Shaping a nanobody against a putative Se/S carrier protein-like domain

A glutamate projects from a helix of the target, within reach of two of the binder's loops. The target is a putative Se/S carrier protein-like domain-containing protein from a Coriobacteriales bacterium, and the binder is a nanobody. All structures and binding changes here come from a computer model judging predicted interfaces, and none is measured.

Target sequence: MTNFYVLFESHTYGMALYRYCRDRNICVRISPTPRAASVCCGMSLLVSPEDIEAVRKCIEESGIAVLKVVELPQQINPKRDIYC

Starting nanobody: QVQLQESGGGLVQAGGSLRLSCTYSGQEYSIQFMGWFRQAPGKERETVATIGRSGRPIQYADAVKGRFTISRDNAKDTVYLEMNSLKPEDTAVYYCASASGSRYLRYFENWGQGTQVTVSS

Predicted complex (target, then binder):
């Protein structure tokens, strides 16, 4: 089971894509960048497998700068998995 | 990792045409954008054209608009660059590349070895 992280060169780009997706009711969550992908700013967007294709479309449409999208094993966090 | 292989380069007279092909393999699901880039001797590598995972958006450098066409055939895992009305200024090594993020040059992480295009007067 995996999740996706959208990575950015700056916090500004990350917040821009976050708002773009949330305005369209697409479930993205602000997350600390995983250590395995920490070549950029410390903020990332966490995206589930069922939402990643919608987010890829947002990246194409918005033109907001995205460093890369990585797929990683699901991080265990029992307190955070409830709301979108 | 994504592996890329260009083909179709060569020597052509000004006004001529070439079609470049790029086959890609490995982790194709991670590809957000594909692109063609070129580097002439003594110059920095520059964007020629990019195409999104869905076939959109397509972007061209101003210098090639109206003369070059980027396209992709997902059934063959291939991206093409149709080059028409070639000029000596188009002489360069042409590279195919992929990005898992955005279409800007600095975000392309997988690169082919390049194919030489030479346009003679």
């Amino acid at each position: 089971m995996t999740n996706f992280y959208v990575l950015f060169e700056s916090h500004t780009y990350g917040m821009a894509l976050y708002r773009y997706c949330r305005d369209r009711n697409i479930c993205v969550r602000i997350s600390p960048t995983p250590r395995a992908a920490s070549v950029c700013c410390g903020m990332s967007l966490l995206v589930s497998p069922e939402d990643i294709e919608a987010v890829r479309k947002c990246i194409e449409e918005s033109g907001i700068a995205v460093l890369k999208v990585v797929e990683l094993p699901q991080q265990i966090n029992p307190k955070r998995d409830i709301y979108c | 990792q994504v592996q890329l292989q260009e083909s179709g380069g060569g020597l052509v007279q000004a006004g001529g045409s070439l079609r470049l092909s790029c086959t890609y393999s490995g982790q194709e699901y991670s590809i957000q954008f594909m692109g063609w880039f070129r580097q002439a001797p003594g110059k920095e590598r520059e964007t020629v054209a990019t195409i999104g995972r869905s076939g959109r958006p397509i972007q061209y450098a101003d210098a090639v608009k109206g003369r070059f066409t980027i396209s992709r055939d997902n059934a063959k895992d291939t991206v093409y660059l149709e080059m028409n009305s070639l000029k000596p200024e188009d002489t360069a090594v042409y590279y195919c590349a992929s990005a898992s993020g955005s279409r800007y040059l600095r975000y392309f992480e997988n690169w082919g070895q390049g194919t030489q295009v030479t346009v003679s007067s």

Numbering runs sequentially along each chain, without an antibody scheme. The glutamate is target E60. At the start, binder F33 and P57 rest against it, and binder R53 and S54 hydrogen-bond to it. On the same helix, target R56 meets CDR1, and target E53 forms a salt bridge with binder R53. CDR3 follows the target's loop and strand from G63 to V69 and reaches target E9. Each round mutates the best design so far, called the baseline.

We begin with P57→V, which would seem to leave predicted affinity for the target higher. This CDR2 position leans on target E60 as either proline or valine, while binder S100 loses a backbone hydrogen bond to target V69. The contacts do not explain the gain, though removing proline's ring may let the loop settle more easily. V57 joins the baseline.

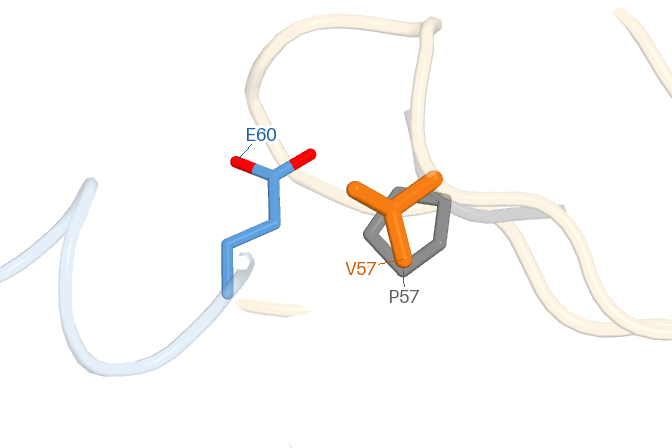
P57→V beside target E60, with the old side chain in gray, the new one in orange and the target in blue. Throughout, dashed lines are the polar contacts of just the one model drawn; some don't hold up in repeat predictions, and the text doesn't count them.

Y29→R with Y104→I is predicted to improve binding. Both positions are peripheral: 29, in CDR1, grazes target R56 before and after, and 104, in CDR3, shifts from brushing target G63 to brushing A65. Binder S102 and Y107 each lose a contact with target V66, so the source of the benefit is unclear. Both mutations are kept.

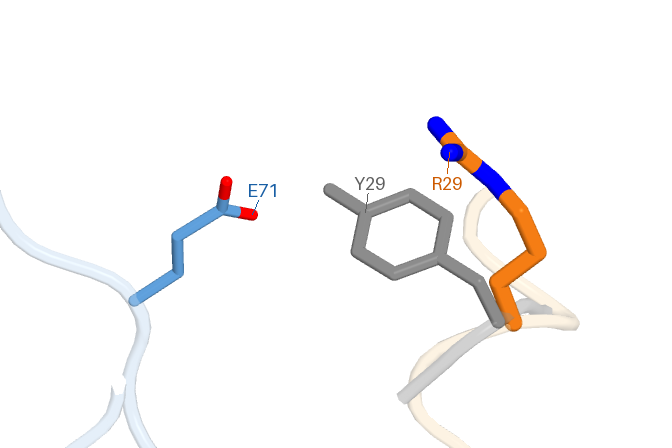
Y29→R, shown with target E71.

For S30→D with Q32→I, the model predicts improved binding. In CDR1, serine 30 hardly reaches target R56, whereas aspartate forms a salt bridge with it. Isoleucine 32 gives up glutamine's hydrogen bonds to that arginine but extends the packing from target R56 and I59 to E60. Binder S102 also gains hydrogen bonds to the backbone of target I64 and V66. Opposite charges and a nonpolar neighbor for I59 both make chemical sense, but we cannot divide the credit. The pair is carried forward.

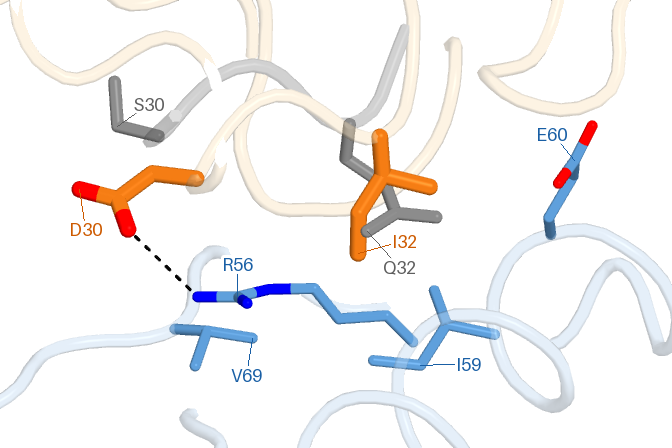
S30→D and Q32→I with target R56, I59, E60 and V69.

Predicted binding under L105→E is greatly impaired. Neither side chain at this CDR3 position holds a steady contact with the target, yet binder S102 loses its backbone partners at target I64 and V66 and its packing on A65. Leucine may support the loop's shape in a way that a charged residue cannot. L105 stays.

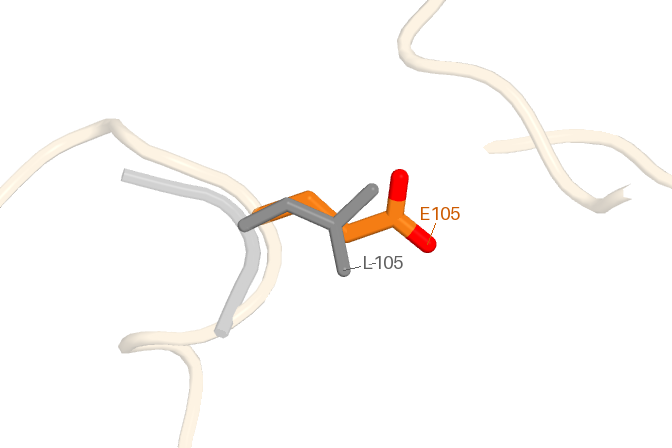
L105→E, with no target residue near enough to draw.

When you put F33→Y into the binder, computed affinity falls steeply. Phenylalanine in CDR1 lies against target E60, but with tyrosine the model cannot place the binder reliably. The only addition is a hydroxyl, which suggests little tolerance for extra size or polarity here. We keep F33.

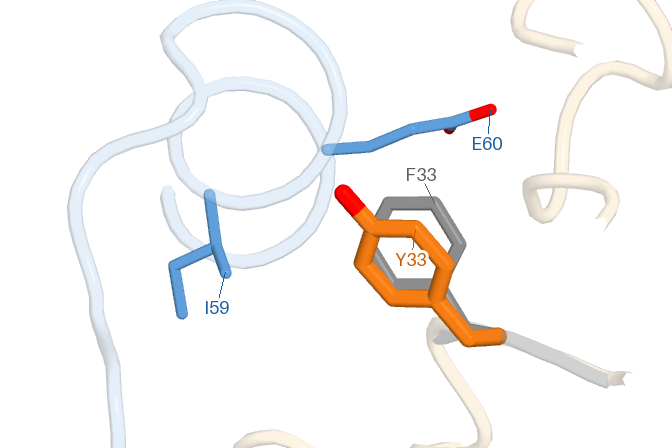
F33→Y overlaid on the earlier design's pose, with target I59 and E60.

Given D30→R and S54→I, the binder is expected to bind much worse. Arginine 30 replaces the salt bridge to target R56 with a nearby like charge, although it pairs with target E71. Isoleucine 54, in CDR2, loses serine's hydrogen bonds to target E60. The binder's own R56 gains a salt bridge to target E61, while binder R53 and S102 lose packing. Either mutation could be responsible, and the new salt bridges evidently do not compensate. Both are dropped.

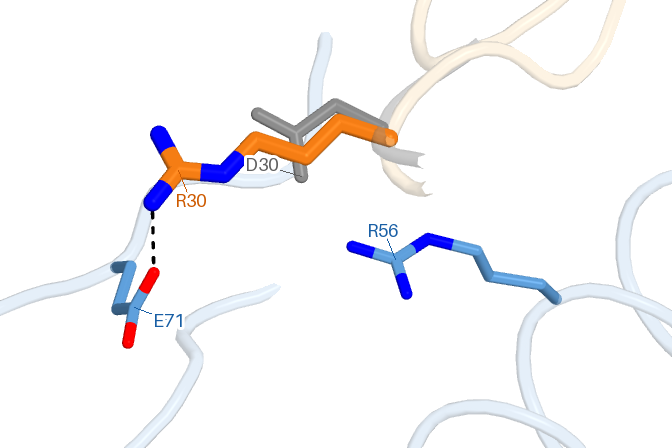
D30→R with target R56 and E71.

It would seem that V57→R leaves modelled affinity far lower. Valine sits against target E60, whereas the arginine variant has no dependable docked position. A positive charge looks attractive beside a glutamate, but this spot may suit only compact side chains such as proline and valine. V57 remains.

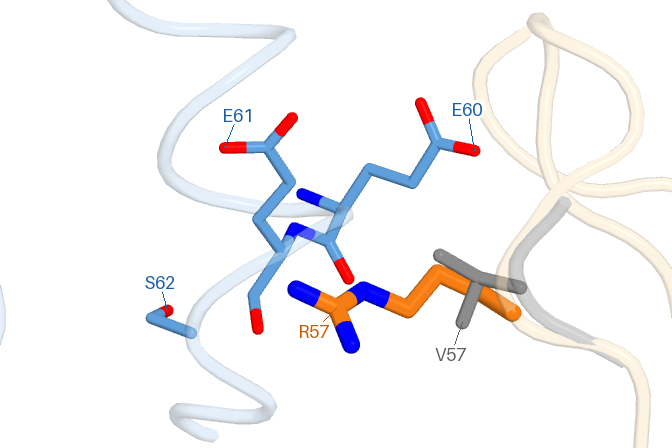
V57→R overlaid on the earlier design's pose, with target E60, E61 and S62.

Y107→F is predicted to impair binding severely. The CDR3 ring still packs on target E9 and L67, touching A65 in place of V66, but the hydrogen bond to E9 disappears with the hydroxyl. Binder R53 and E109 also lose packing on target R56 and K68, respectively. The missing hydrogen bond plausibly contributes, since a bare ring is a poor partner for a carboxylate. Tyrosine is retained.

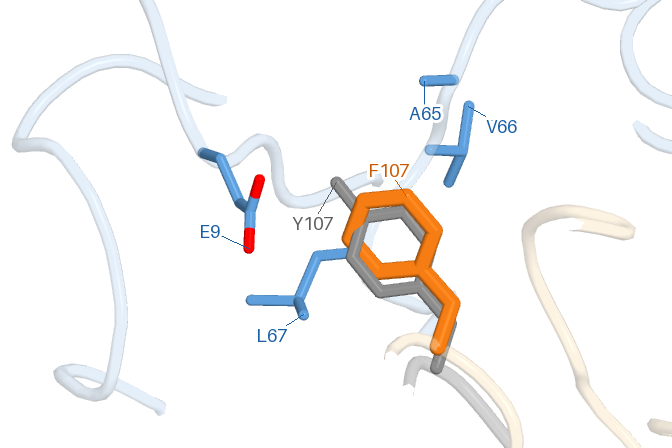
Y107→F with target E9, A65, V66 and L67.

The model's prediction for R103→G is improved binding. Neither residue makes lasting contact with the target, and neighboring binder S102 even loses its packing on target V66. The contacts offer no explanation, though glycine may let CDR3 turn more comfortably. G103 enters the baseline.

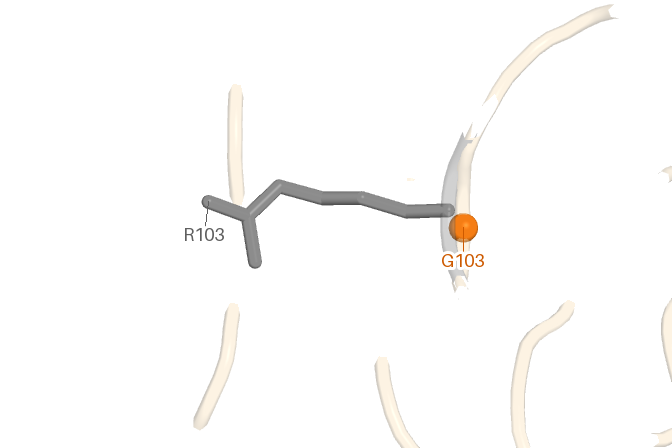
R103→G, with no target residue in drawing range.

Under I32→R, modelled binding is badly impaired. Isoleucine covers target R56, I59 and E60, and with arginine no trustworthy complex emerges. A long cation may fit poorly between a positive R56 and a nonpolar I59, even with a glutamate close by. I32 stays.

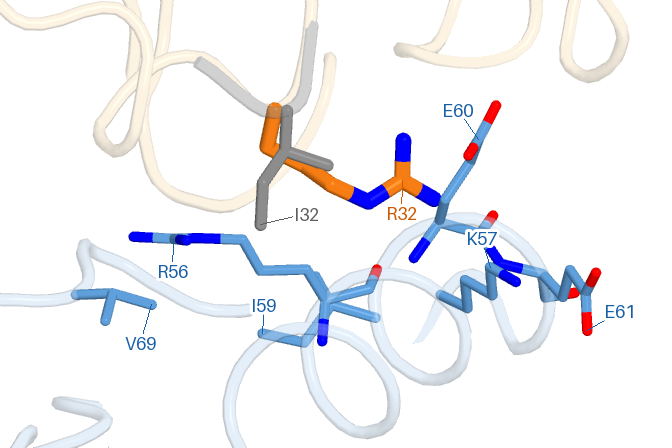
I32→R overlaid on the earlier design's pose, with target R56, I59, E60 and their neighbors.

Put F33→K and R53→N into the binder, and predicted affinity drops sharply. The pair removes both the ring against target E60 and the CDR2 arginine that bridges to target E53 and packs on R56. The binder's placement becomes uncertain, so no new contacts can be described and neither mutation can be singled out. The baseline stands.

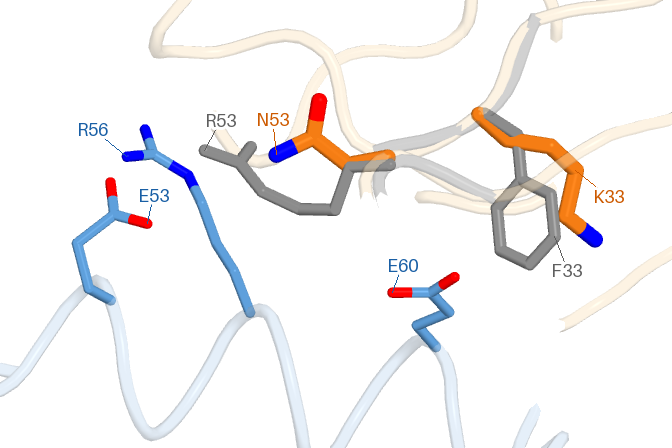
F33→K and R53→N overlaid on the earlier design's pose, with target E53, R56 and E60.

With G55→A and Y107→W, the binder is expected to bind far less well. Position 55, in CDR2, only skims target E60 either way. Tryptophan keeps a hydrogen bond to target E9 and the packing on E9, A65, V66 and L67. These contacts do not account for the loss; a strained CDR2 turn or an oversized ring could. Neither mutation is kept.

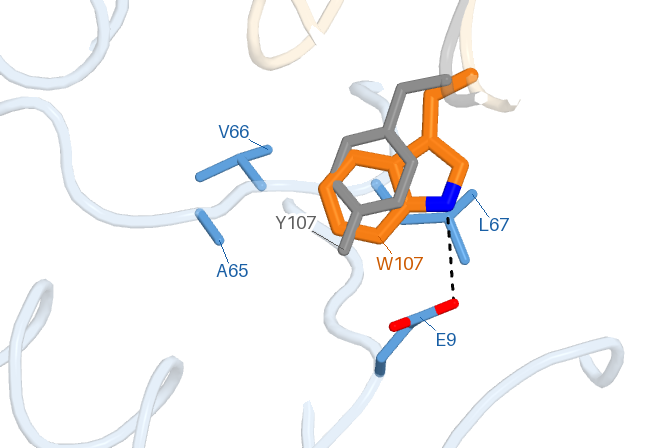
Y107→W with target E9, A65, V66 and L67.

G101→S would seem to leave computed affinity much lower. This CDR3 glycine lightly touches target I59, V66, L67 and K68. Serine packs on V66 and hydrogen-bonds to its backbone, but the flanking binder residues S100 and S102 lose hydrogen bonds to target V69 and V66, and binder R29 loses one to target R56. Even a small side chain may push the loop out of position. G101 remains.

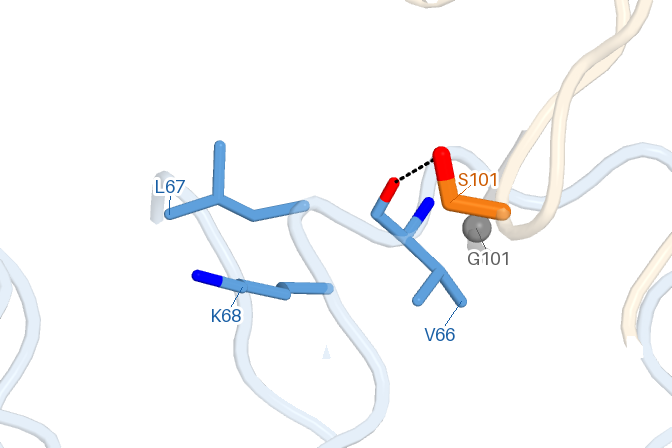
G101→S with target V66, L67 and K68.

G52→Y with S54→H is predicted to weaken binding greatly. In the baseline, glycine 52 in CDR2 just touches target E60 and serine 54 hydrogen-bonds to it. With both rings present, the model finds no convincing binding arrangement. Crowding around E60 is a reasonable guess, though either ring might cause it. Both are discarded.

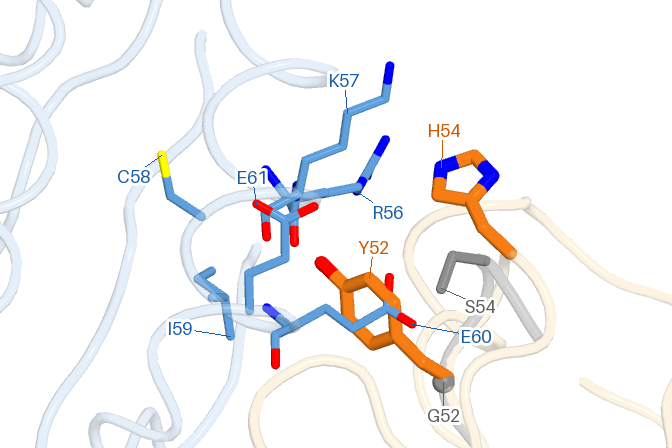
G52→Y and S54→H overlaid on the earlier design's pose, with the target stretch from R56 to E61.

For F33→V with G52→E, the model predicts strongly impaired binding. Again there is no reliable placement. Valine offers less surface to target E60 than phenylalanine does, and a glutamate at 52 would bring like charges together. Either could matter, and the baseline is unchanged.

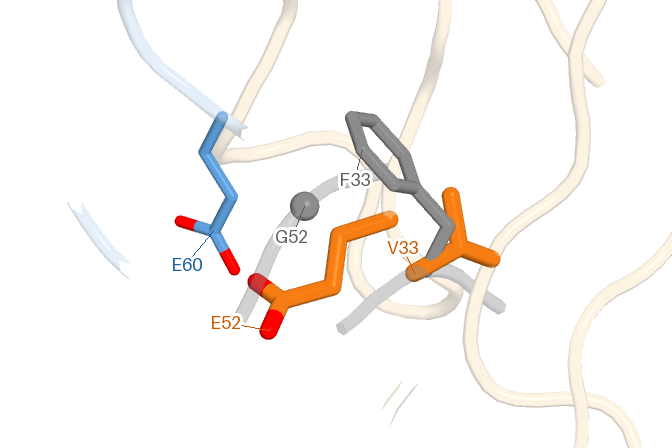
F33→V and G52→E with target E60.

Expected binding under R29→F with Y107→H is heavily impaired. Position 29 keeps its backbone hydrogen bond to target R56. Histidine preserves tyrosine's contacts and adds a hydrogen bond to the backbone of target V66, while binder S102 loses one to target I64. That modest reshuffling hardly explains so large a fall. As in the tryptophan round, keeping the bond to target E9 does not guarantee a good design. Both mutations are set aside.

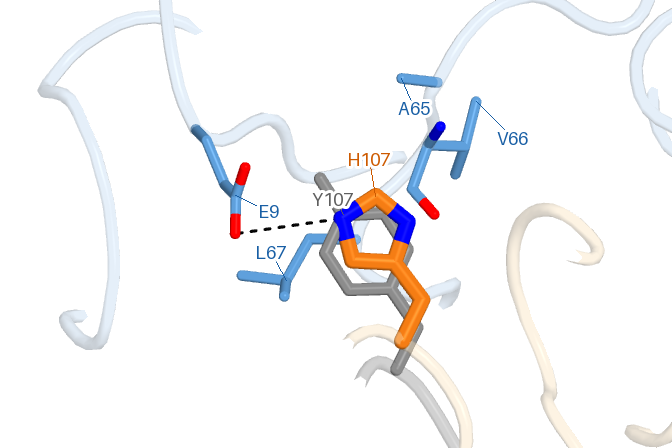
Y107→H with target E9, A65, V66 and L67.

The best design overall carries Y29→R, S30→D, Q32→I, P57→V, R103→G and Y104→I. It is predicted to bind far better than the starting nanobody, with a confidently modelled interface.

Final nanobody: QVQLQESGGGLVQAGGSLRLSCTYSGQERDIIFMGWFRQAPGKERETVATIGRSGRVIQYADAVKGRFTISRDNAKDTVYLEMNSLKPEDTAVYYCASASGSGILRYFENWGQGTQVTVSS

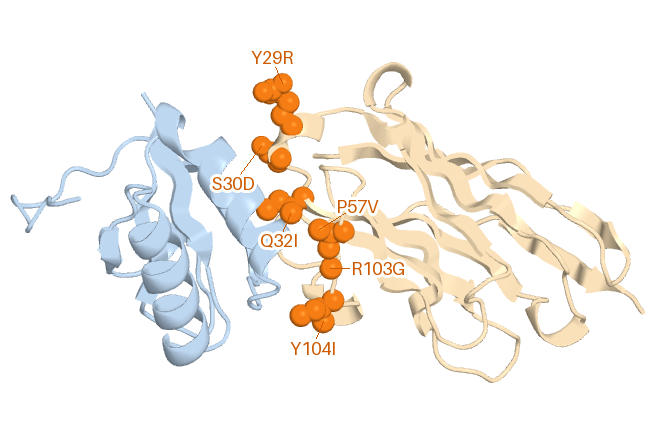
The final complex, with the target in pale blue, the binder in pale orange and the side chains changed from the start as orange spheres.

Along the target's helix, the predictions favor an acid at binder position 30 facing target R56, a branched nonpolar residue at 32 against target I59, and arginine at 53 for target E53. Around target E60 they favor phenylalanine at 33, valine at 57, a small hydrogen-bonding serine at 54, and glycines at 52 and 55. Several of these preferences rest on paired mutations and remain tentative.

In CDR3, they favor tyrosine at 107 beside target E9, with binder R106 supplying a salt bridge, and serines at 100 and 102 bonding to the target's backbone. Glycine at 101 and 103 and leucine at 105 are preferred despite little direct contact, perhaps because they shape the loop. The predictions argue against arginine at 32 or 57, an acid at 105, a side chain at 101, and added bulk around target E60. For this target, a new salt bridge or hydrogen bond appears to be worth little if the surrounding contacts are lost in making it.